Substitutions in an antibody Fv designed against MutT

The target is the DNA mismatch repair protein MutT from Deinococcus cellulosilyticus: MKKANGMILEQPLIQNAAGMVVINAQQQILLQQRASGLWDLPGGHLEPGESLEECAFRETLEETGLQVHAAHLLGVASGKDVYVDTPEGQRIFYVTAIYQAKAFEGELSCSSESKAVGFFPLHSLPDVISPSVKCVLQHLRENGL

The starting Fv, numbered sequentially along its heavy (H:) and light (L:) chains, is: VH: QVQLVQSGAEVKKPGSSVKVSCKASGYTFTDSGAHWVRQAPGQGLEWMGWIDLFYGEIQYNEKFKGRVTITADKSTSTAYMELSSLRSEDTAVYYCARNEKRHDYWGQGTTVTVSS VL: DIQMTQSPSSLSASVGDRVTITCKASQNIMHVLAWYQQKPGKAPKSLISSASYLQSGVPSRFSGSGSGTDFTLTISSLQPEDFATYFCQQDLDTPFTFGQGTKVEIK

Predicted structure:
């Protein structure tokens, strides 16, 4: 669905996004702090011409400085309750592919996209985490991680 | 350009409530949060609570739990903070603050005076 | 709650001086610390995020360092416009507590 010269479509839009679960050898999960102060997975919007996996790799690098070399798909977050209402009154429904990194390297650095970045022990996370992180943690516990 | 404009000064009686508004322009909802911080005369800064405008998550400083309500209206880009059961020690300047990436934006402050 | 303690509470300095302000957290907050400047009658202004990341438009004479529990804000050569009160704030967990402030005054 396209916007035309600043006209806002009244129909709901669908936005594709990708996020990345990075867990280090010490069982710590990589989180980035959104501008609001909420801790979330690295991730962002799909750009034209890239796959969802490439989006997850790119956003992780841009937001945290880490280069992910391989990942597998954990799942897709979507549905009637997965949306954002814009200030212009447009409802945008999200379809977000969540990947888990198999291999990564580099040193953490915080970009202008994130307020802060860090690895957190899975049993000792910040108390202000996104619904996405909560869901991922539940999935990891159910599957023995 | 991001601008935060707060509602005007208020004089209130003990036991009443005050609702302060904070209207934003020049940014989208994607990474925005609304924080409320107050400063009593001659005192430091005190974080009251916060709402994440993307997910709708809300957190309050336990000190104010039960008396503070933070809401937002995404359609008007306006955040609100209501403090009930006012006491004289609630006399302060109330600030809203919003973050856009690494830029912190602060409202001009709203003076609330609680006196009998 | 994570308590933030600043030192000193106030200081007097001359233009050109190197000024150092410290902030100590009651528990490990990693690098999740911000520094603010506030002048009388005005809202706070963000100087530093993530302990050391200088905010856009902030002069390079300001720098931050530290991790864990001990953090430092440094002004390498104090300018007339730097006389203000400075606050640290931890952004790791709610409540996002502030230090009590450090007032920097003209000697």

All structures and outcomes here are computed predictions, not measurements.

What H:tyrosine 55 to valine with H:arginine 102 to lysine produces is far weaker predicted binding. In the starting design, H:Tyr55 of CDR-H2 lies against target Arg34, Leu38 and Pro131 and hydrogen-bonds to Asp40 (unprefixed residues are always the target's). H:Arg102 of CDR-H3 bonds to the Ser114 backbone. The mutant cannot be placed reliably, and either substitution could be responsible.

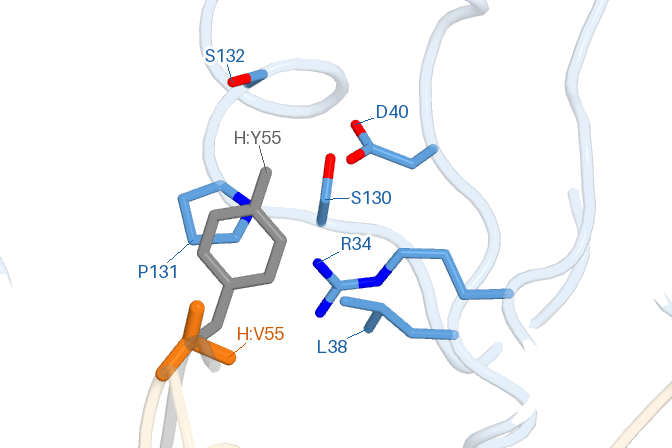
H:tyrosine 55 to valine near Arg34, Leu38 and Asp40, with the old side chain gray, the new one orange and target residues blue. Here and below, any dashes link polar atoms that lie close in one sampled model; the discussion ignores those that don't recur across predictions.

H:asparagine 99 to tryptophan with H:arginine 102 to leucine seems to hurt predicted binding badly. H:Asn99 only grazes Ala35, Ser36 and Lys115. A large ring may not fit there, and leucine cannot make arginine's side-chain hydrogen bond, but no dependable structure emerges to test either idea.

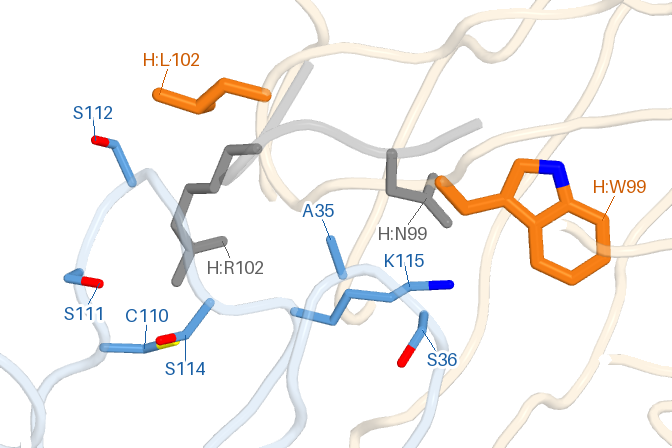
H:asparagine 99 to tryptophan and H:arginine 102 to leucine, near Ala35, Ser36 and Ser114.

The thing to know about H:glycine 33 to asparagine with L:serine 49 to tryptophan is that it greatly weakens the modelled interaction. H:Gly33 of CDR-H1 brushes Ser36, while framework L:Ser49 has no consistent target contact. Both substitutions add bulk, so crowding may explain the uncertain docking.

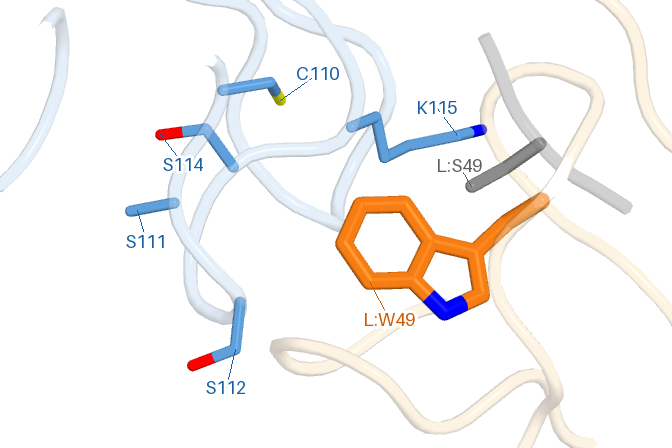
L:serine 49 to tryptophan, with Cys110, Ser112 and Lys115.

H:asparagine 99 to tyrosine with H:arginine 102 to glycine amounts to a large predicted setback. Again a ring arrives beside Ala35 and Ser36 as the arginine that bonds to Ser114 leaves, and again the complex is poorly defined.

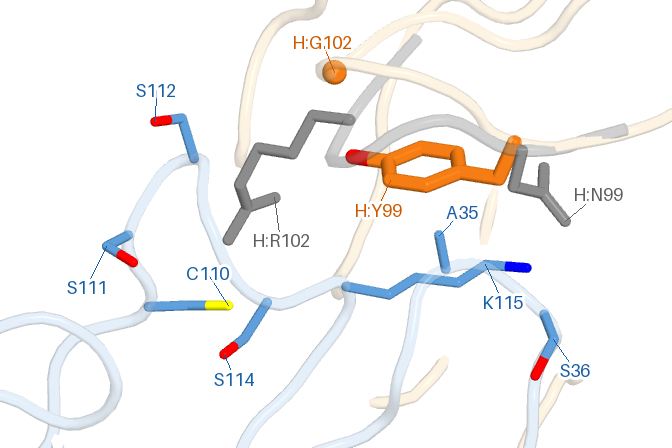
H:asparagine 99 to tyrosine and H:arginine 102 to glycine, laid onto the earlier pose near Ser36 and Ser114.

Under L:leucine 92 to valine, predicted affinity moves upward. This CDR-L3 position gives up side-chain packing with Trp39 and Phe120 but keeps its backbone hydrogen bond to Trp39, and L:Asp93 gains a bond to the Val128 backbone. The shorter side chain may let the loop settle better. This mutant becomes the best design so far.

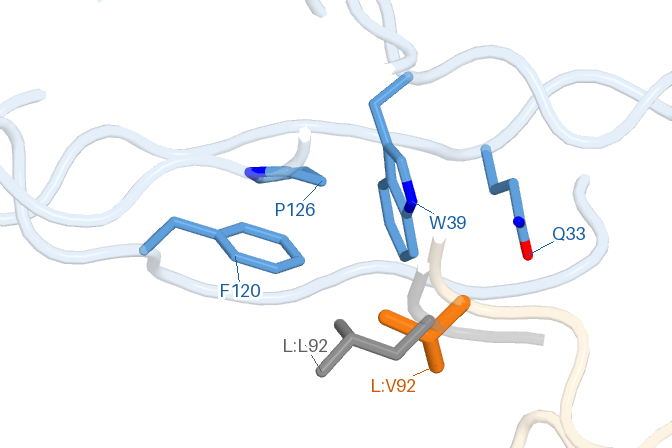
L:leucine 92 to valine, beside Trp39 and Phe120.

L:methionine 30 to tryptophan produces much weaker predicted binding than the best design so far. The flexible CDR-L1 methionine rests against Trp39 and Phe120. A rigid indole is perhaps too large for that spot, although the mutant yields no trustworthy model.

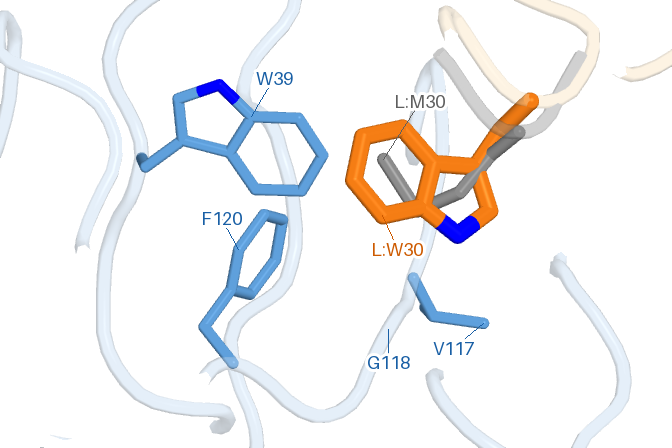
L:methionine 30 to tryptophan, beside Trp39 and Phe120.

L:methionine 30 to isoleucine with L:aspartate 91 to glycine seems to help predicted binding. L:Ile30 keeps the Trp39 contact and lets go of Phe120. L:Gly91 retains a backbone hydrogen bond to Gln33 but forfeits the salt bridge with Lys115, and L:Asp93 loses its bond to Val128. These losses do not explain the gain, and neither substitution can be credited alone. Both are carried forward.

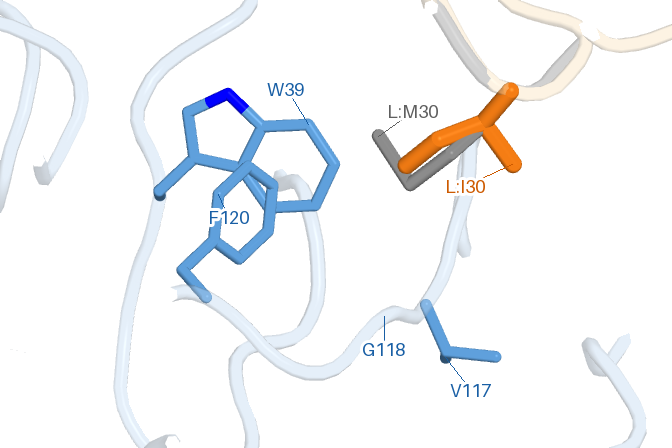
L:methionine 30 to isoleucine, beside Trp39 and Phe120.

The thing to know about H:serine 32 to arginine with H:tyrosine 55 to arginine is that it sharply weakens the predicted interaction. H:Ser32 only skims Ser36, whereas the tyrosine ring covers Arg34, Leu38 and Pro131. Losing that ring or adding positive charge near Arg34 could be costly, but the mutant's placement is too uncertain to say.

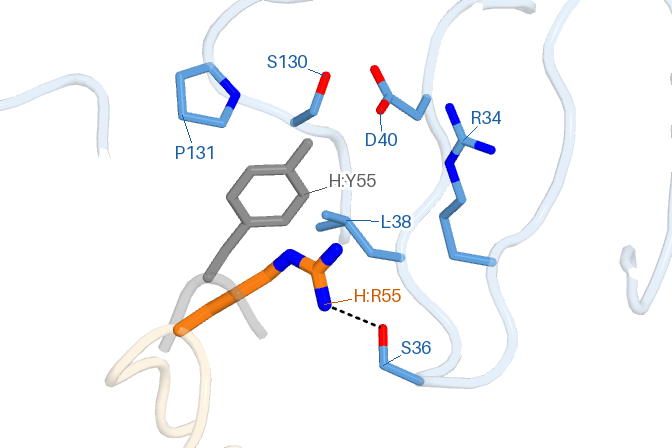
H:tyrosine 55 to arginine, among Arg34, Leu38, Asp40 and Pro131.

In summary, L:aspartate 93 to glutamate is a major predicted setback. The aspartate sits against Pro126 and hydrogen-bonds to the Asp127 backbone, despite that residue's like charge. Glutamate leaves no reliable binding geometry. Since the charge is unchanged, the extra length is the likely problem.

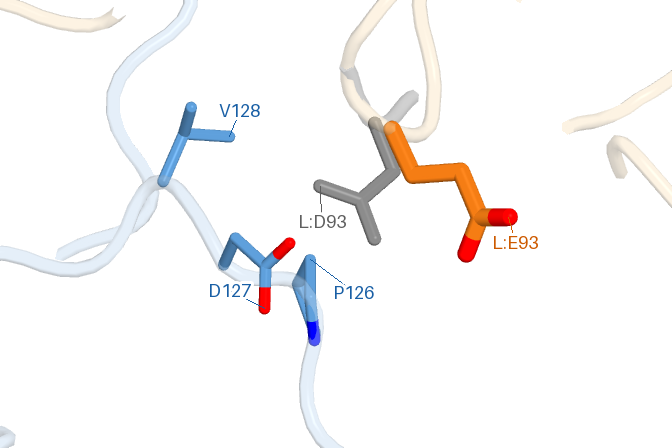
L:aspartate 93 to glutamate, laid onto the earlier pose by Pro126, Asp127 and Val128.

Under L:valine 92 to phenylalanine, computed affinity drops steeply. The binder shifts, trading this position's backbone bond with Trp39 for one with Asp127 and setting the ring against Ser124, Leu125 and Pro126. H:Tyr55 loses Arg34 and H:Glu57 loses Leu38. Valine, leucine and phenylalanine rank in that order, suggesting limited room here.

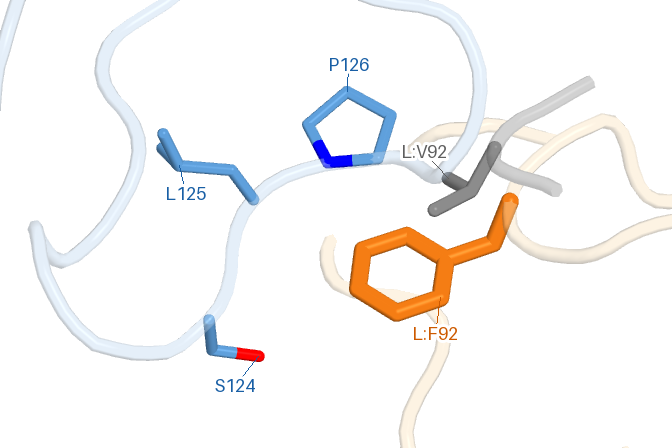
L:valine 92 to phenylalanine near Ser124, Leu125 and Pro126, with the old binder laid onto the new pose.

H:phenylalanine 29 to methionine leaves predicted binding essentially unaltered. Neither side chain at this CDR-H1 position steadily touches the target, and neighbouring H:Thr28 loses its Pro87 contact at little apparent cost. The substitution is not kept.

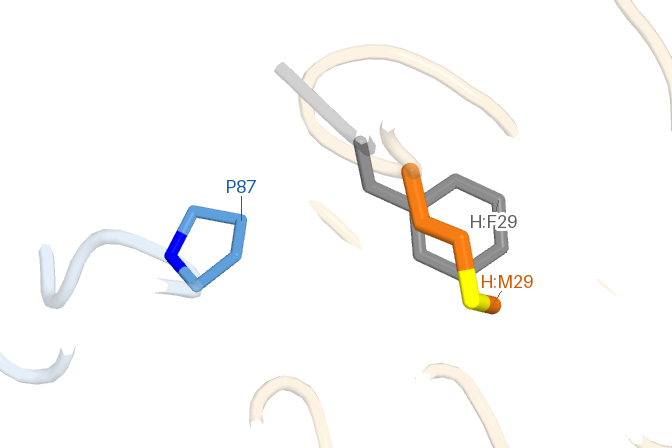
H:phenylalanine 29 to methionine, with Pro87.

H:arginine 102 to leucine, on its own, seems to hurt predicted binding severely, leaving the docking unresolved. In the best design so far, the arginine only grazes Ser111, Ser112 and Ser114, so its contacts hardly explain the drop. This polar loop may simply suit it better. Its removal might also account for the earlier losses involving this position.

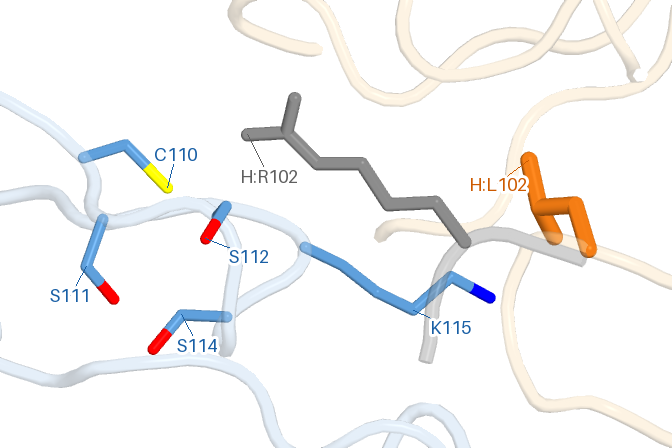
H:arginine 102 to leucine, laid onto the earlier pose near Ser111, Ser112 and Ser114.

The thing to know about H:glutamate 57 to arginine is that it weakens the modelled interaction. The CDR-H2 glutamate touches Leu38 and forms a salt bridge with Lys134, on a target helix. Arginine keeps Leu38 and bonds to the Asp127 and Ile129 backbones, but facing Lys134 with a like charge probably outweighs those gains.

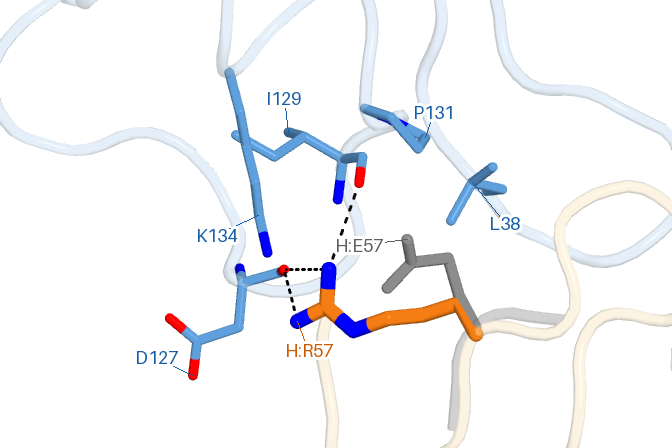
H:glutamate 57 to arginine, near Leu38, Asp127, Ile129 and Lys134.

H:serine 32 to tyrosine with H:glycine 33 to glutamine adds up to a large predicted setback, with no credible complex. Both original residues are small and lightly touch Ser36. Every mutant enlarging either has fared badly, which suggests tight space, though each carried a second substitution.

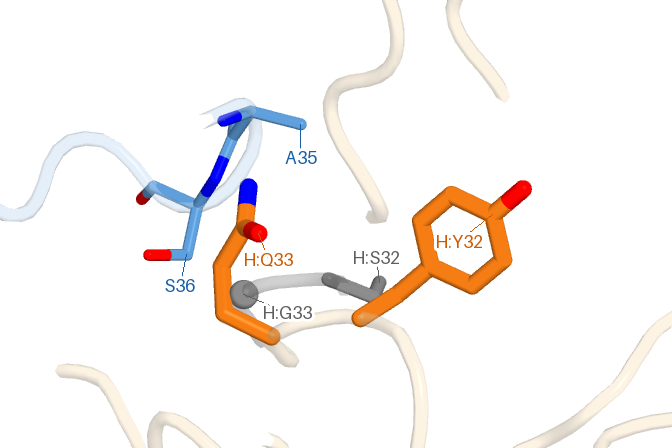
H:serine 32 to tyrosine and H:glycine 33 to glutamine, laid onto the earlier pose by Ala35 and Ser36.

Under H:asparagine 99 to threonine with H:lysine 101 to isoleucine, predicted affinity rises. H:Thr99 hydrogen-bonds to the Ala35 backbone, which asparagine merely approached. H:Ile101 exchanges lysine's salt bridge with Glu113 for packing against Ala35, Glu113 and Ser114, and the H:Glu100 backbone gains a bond to Lys115. CDR-H3 appears to fit more closely, though the credit cannot be divided. Both substitutions join the best design so far.

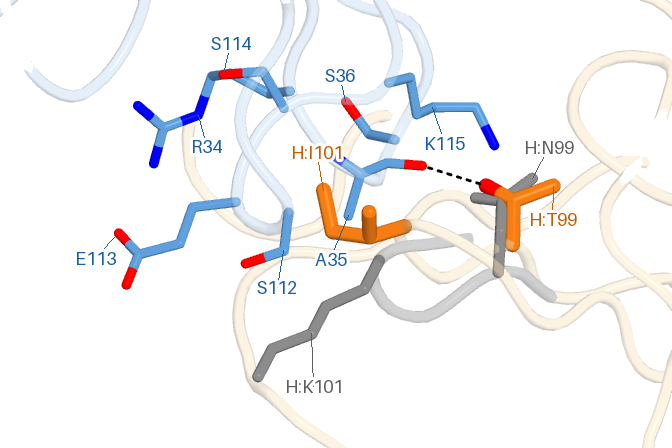
H:asparagine 99 to threonine and H:lysine 101 to isoleucine, near Ala35, Glu113 and Ser114.

What H:glutamate 57 to glutamine produces is weaker predicted binding. Glutamine is similar in size but neutral, so the Lys134 salt bridge disappears and the Leu38 contact fades. Together with the arginine result, this suggests that the negative charge itself matters.

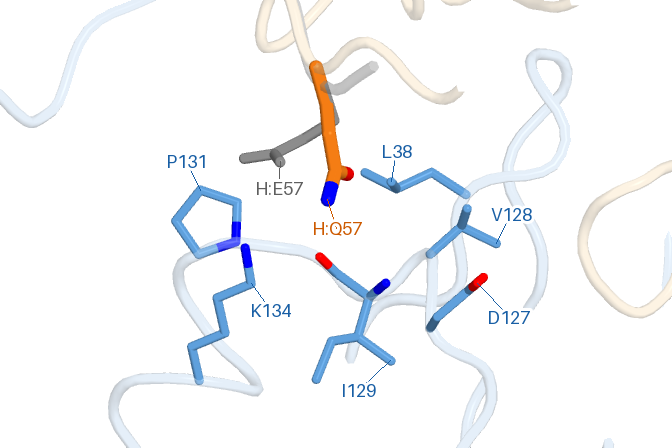
H:glutamate 57 to glutamine, near Leu38 and Lys134.

H:phenylalanine 54 to leucine seems roughly neutral for predicted binding and is not kept. Leucine preserves this CDR-H2 position's contact with Val84 but not with Arg34, and H:Tyr55 loses its Arg34 contact and Asp40 hydrogen bond. A smaller hydrophobic side chain apparently suffices, and that bond may be dispensable.

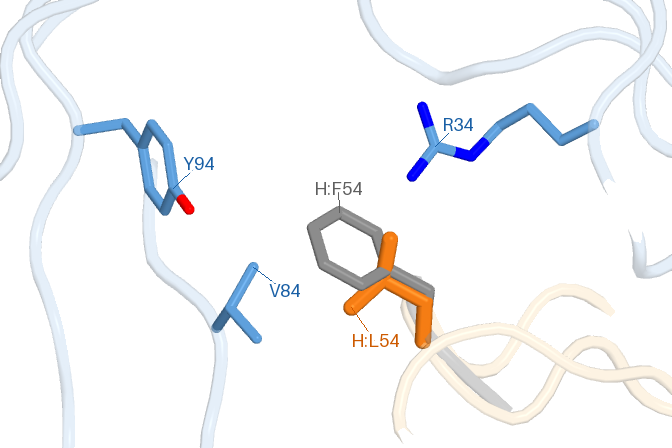
H:phenylalanine 54 to leucine, near Arg34, Val84 and Tyr94.

The best design overall carries H:Thr99, H:Ile101, L:Ile30, L:Gly91 and L:Val92, and is predicted to bind far better than the start, with a confidently modelled interface: VH: QVQLVQSGAEVKKPGSSVKVSCKASGYTFTDSGAHWVRQAPGQGLEWMGWIDLFYGEIQYNEKFKGRVTITADKSTSTAYMELSSLRSEDTAVYYCARTEIRHDYWGQGTTVTVSS VL: DIQMTQSPSSLSASVGDRVTITCKASQNIIHVLAWYQQKPGKAPKSLISSASYLQSGVPSRFSGSGSGTDFTLTISSLQPEDFATYFCQQGVDTPFTFGQGTKVEIK

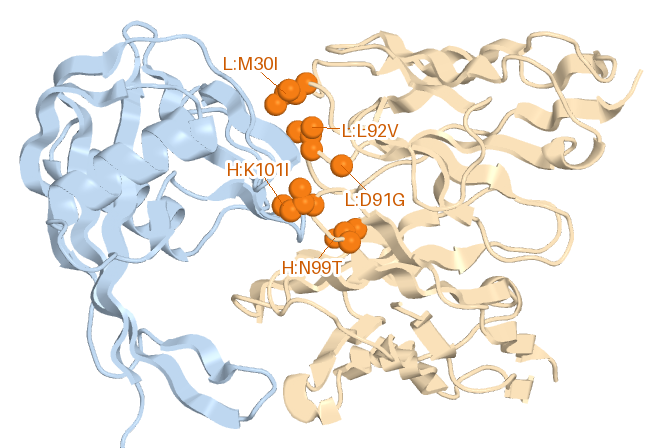
The final complex, with the target pale blue, the binder pale orange and side chains that differ from the start as orange spheres.

The predictions favor a heavy chain that covers Arg34, Ser36 and Leu38, with an acid at H:57 facing Lys134 and a hydrophobic side chain at H:54 against Val84. H:Asp31, H:Trp50 and H:Asp52 also contact this region but were never varied, and H:Tyr55 looks worth keeping, though it was only replaced in pairs. In CDR-H3 they favor H:Thr99 together with H:Ile101 against Ala35 and Glu113, and arginine at H:102 beside Ser114.

In the light chain, they favor compact residues: L:Ile30 against Trp39, L:Gly91 and L:Val92 making backbone bonds to Gln33 and Trp39, and the short L:Asp93 beside Asp127. They disfavor large rings at L:30 and L:92, glutamate at L:93, leucine at H:102 and loss of the negative charge at H:57. Less certainly, they also disfavor bulk at H:32, H:33 and H:99.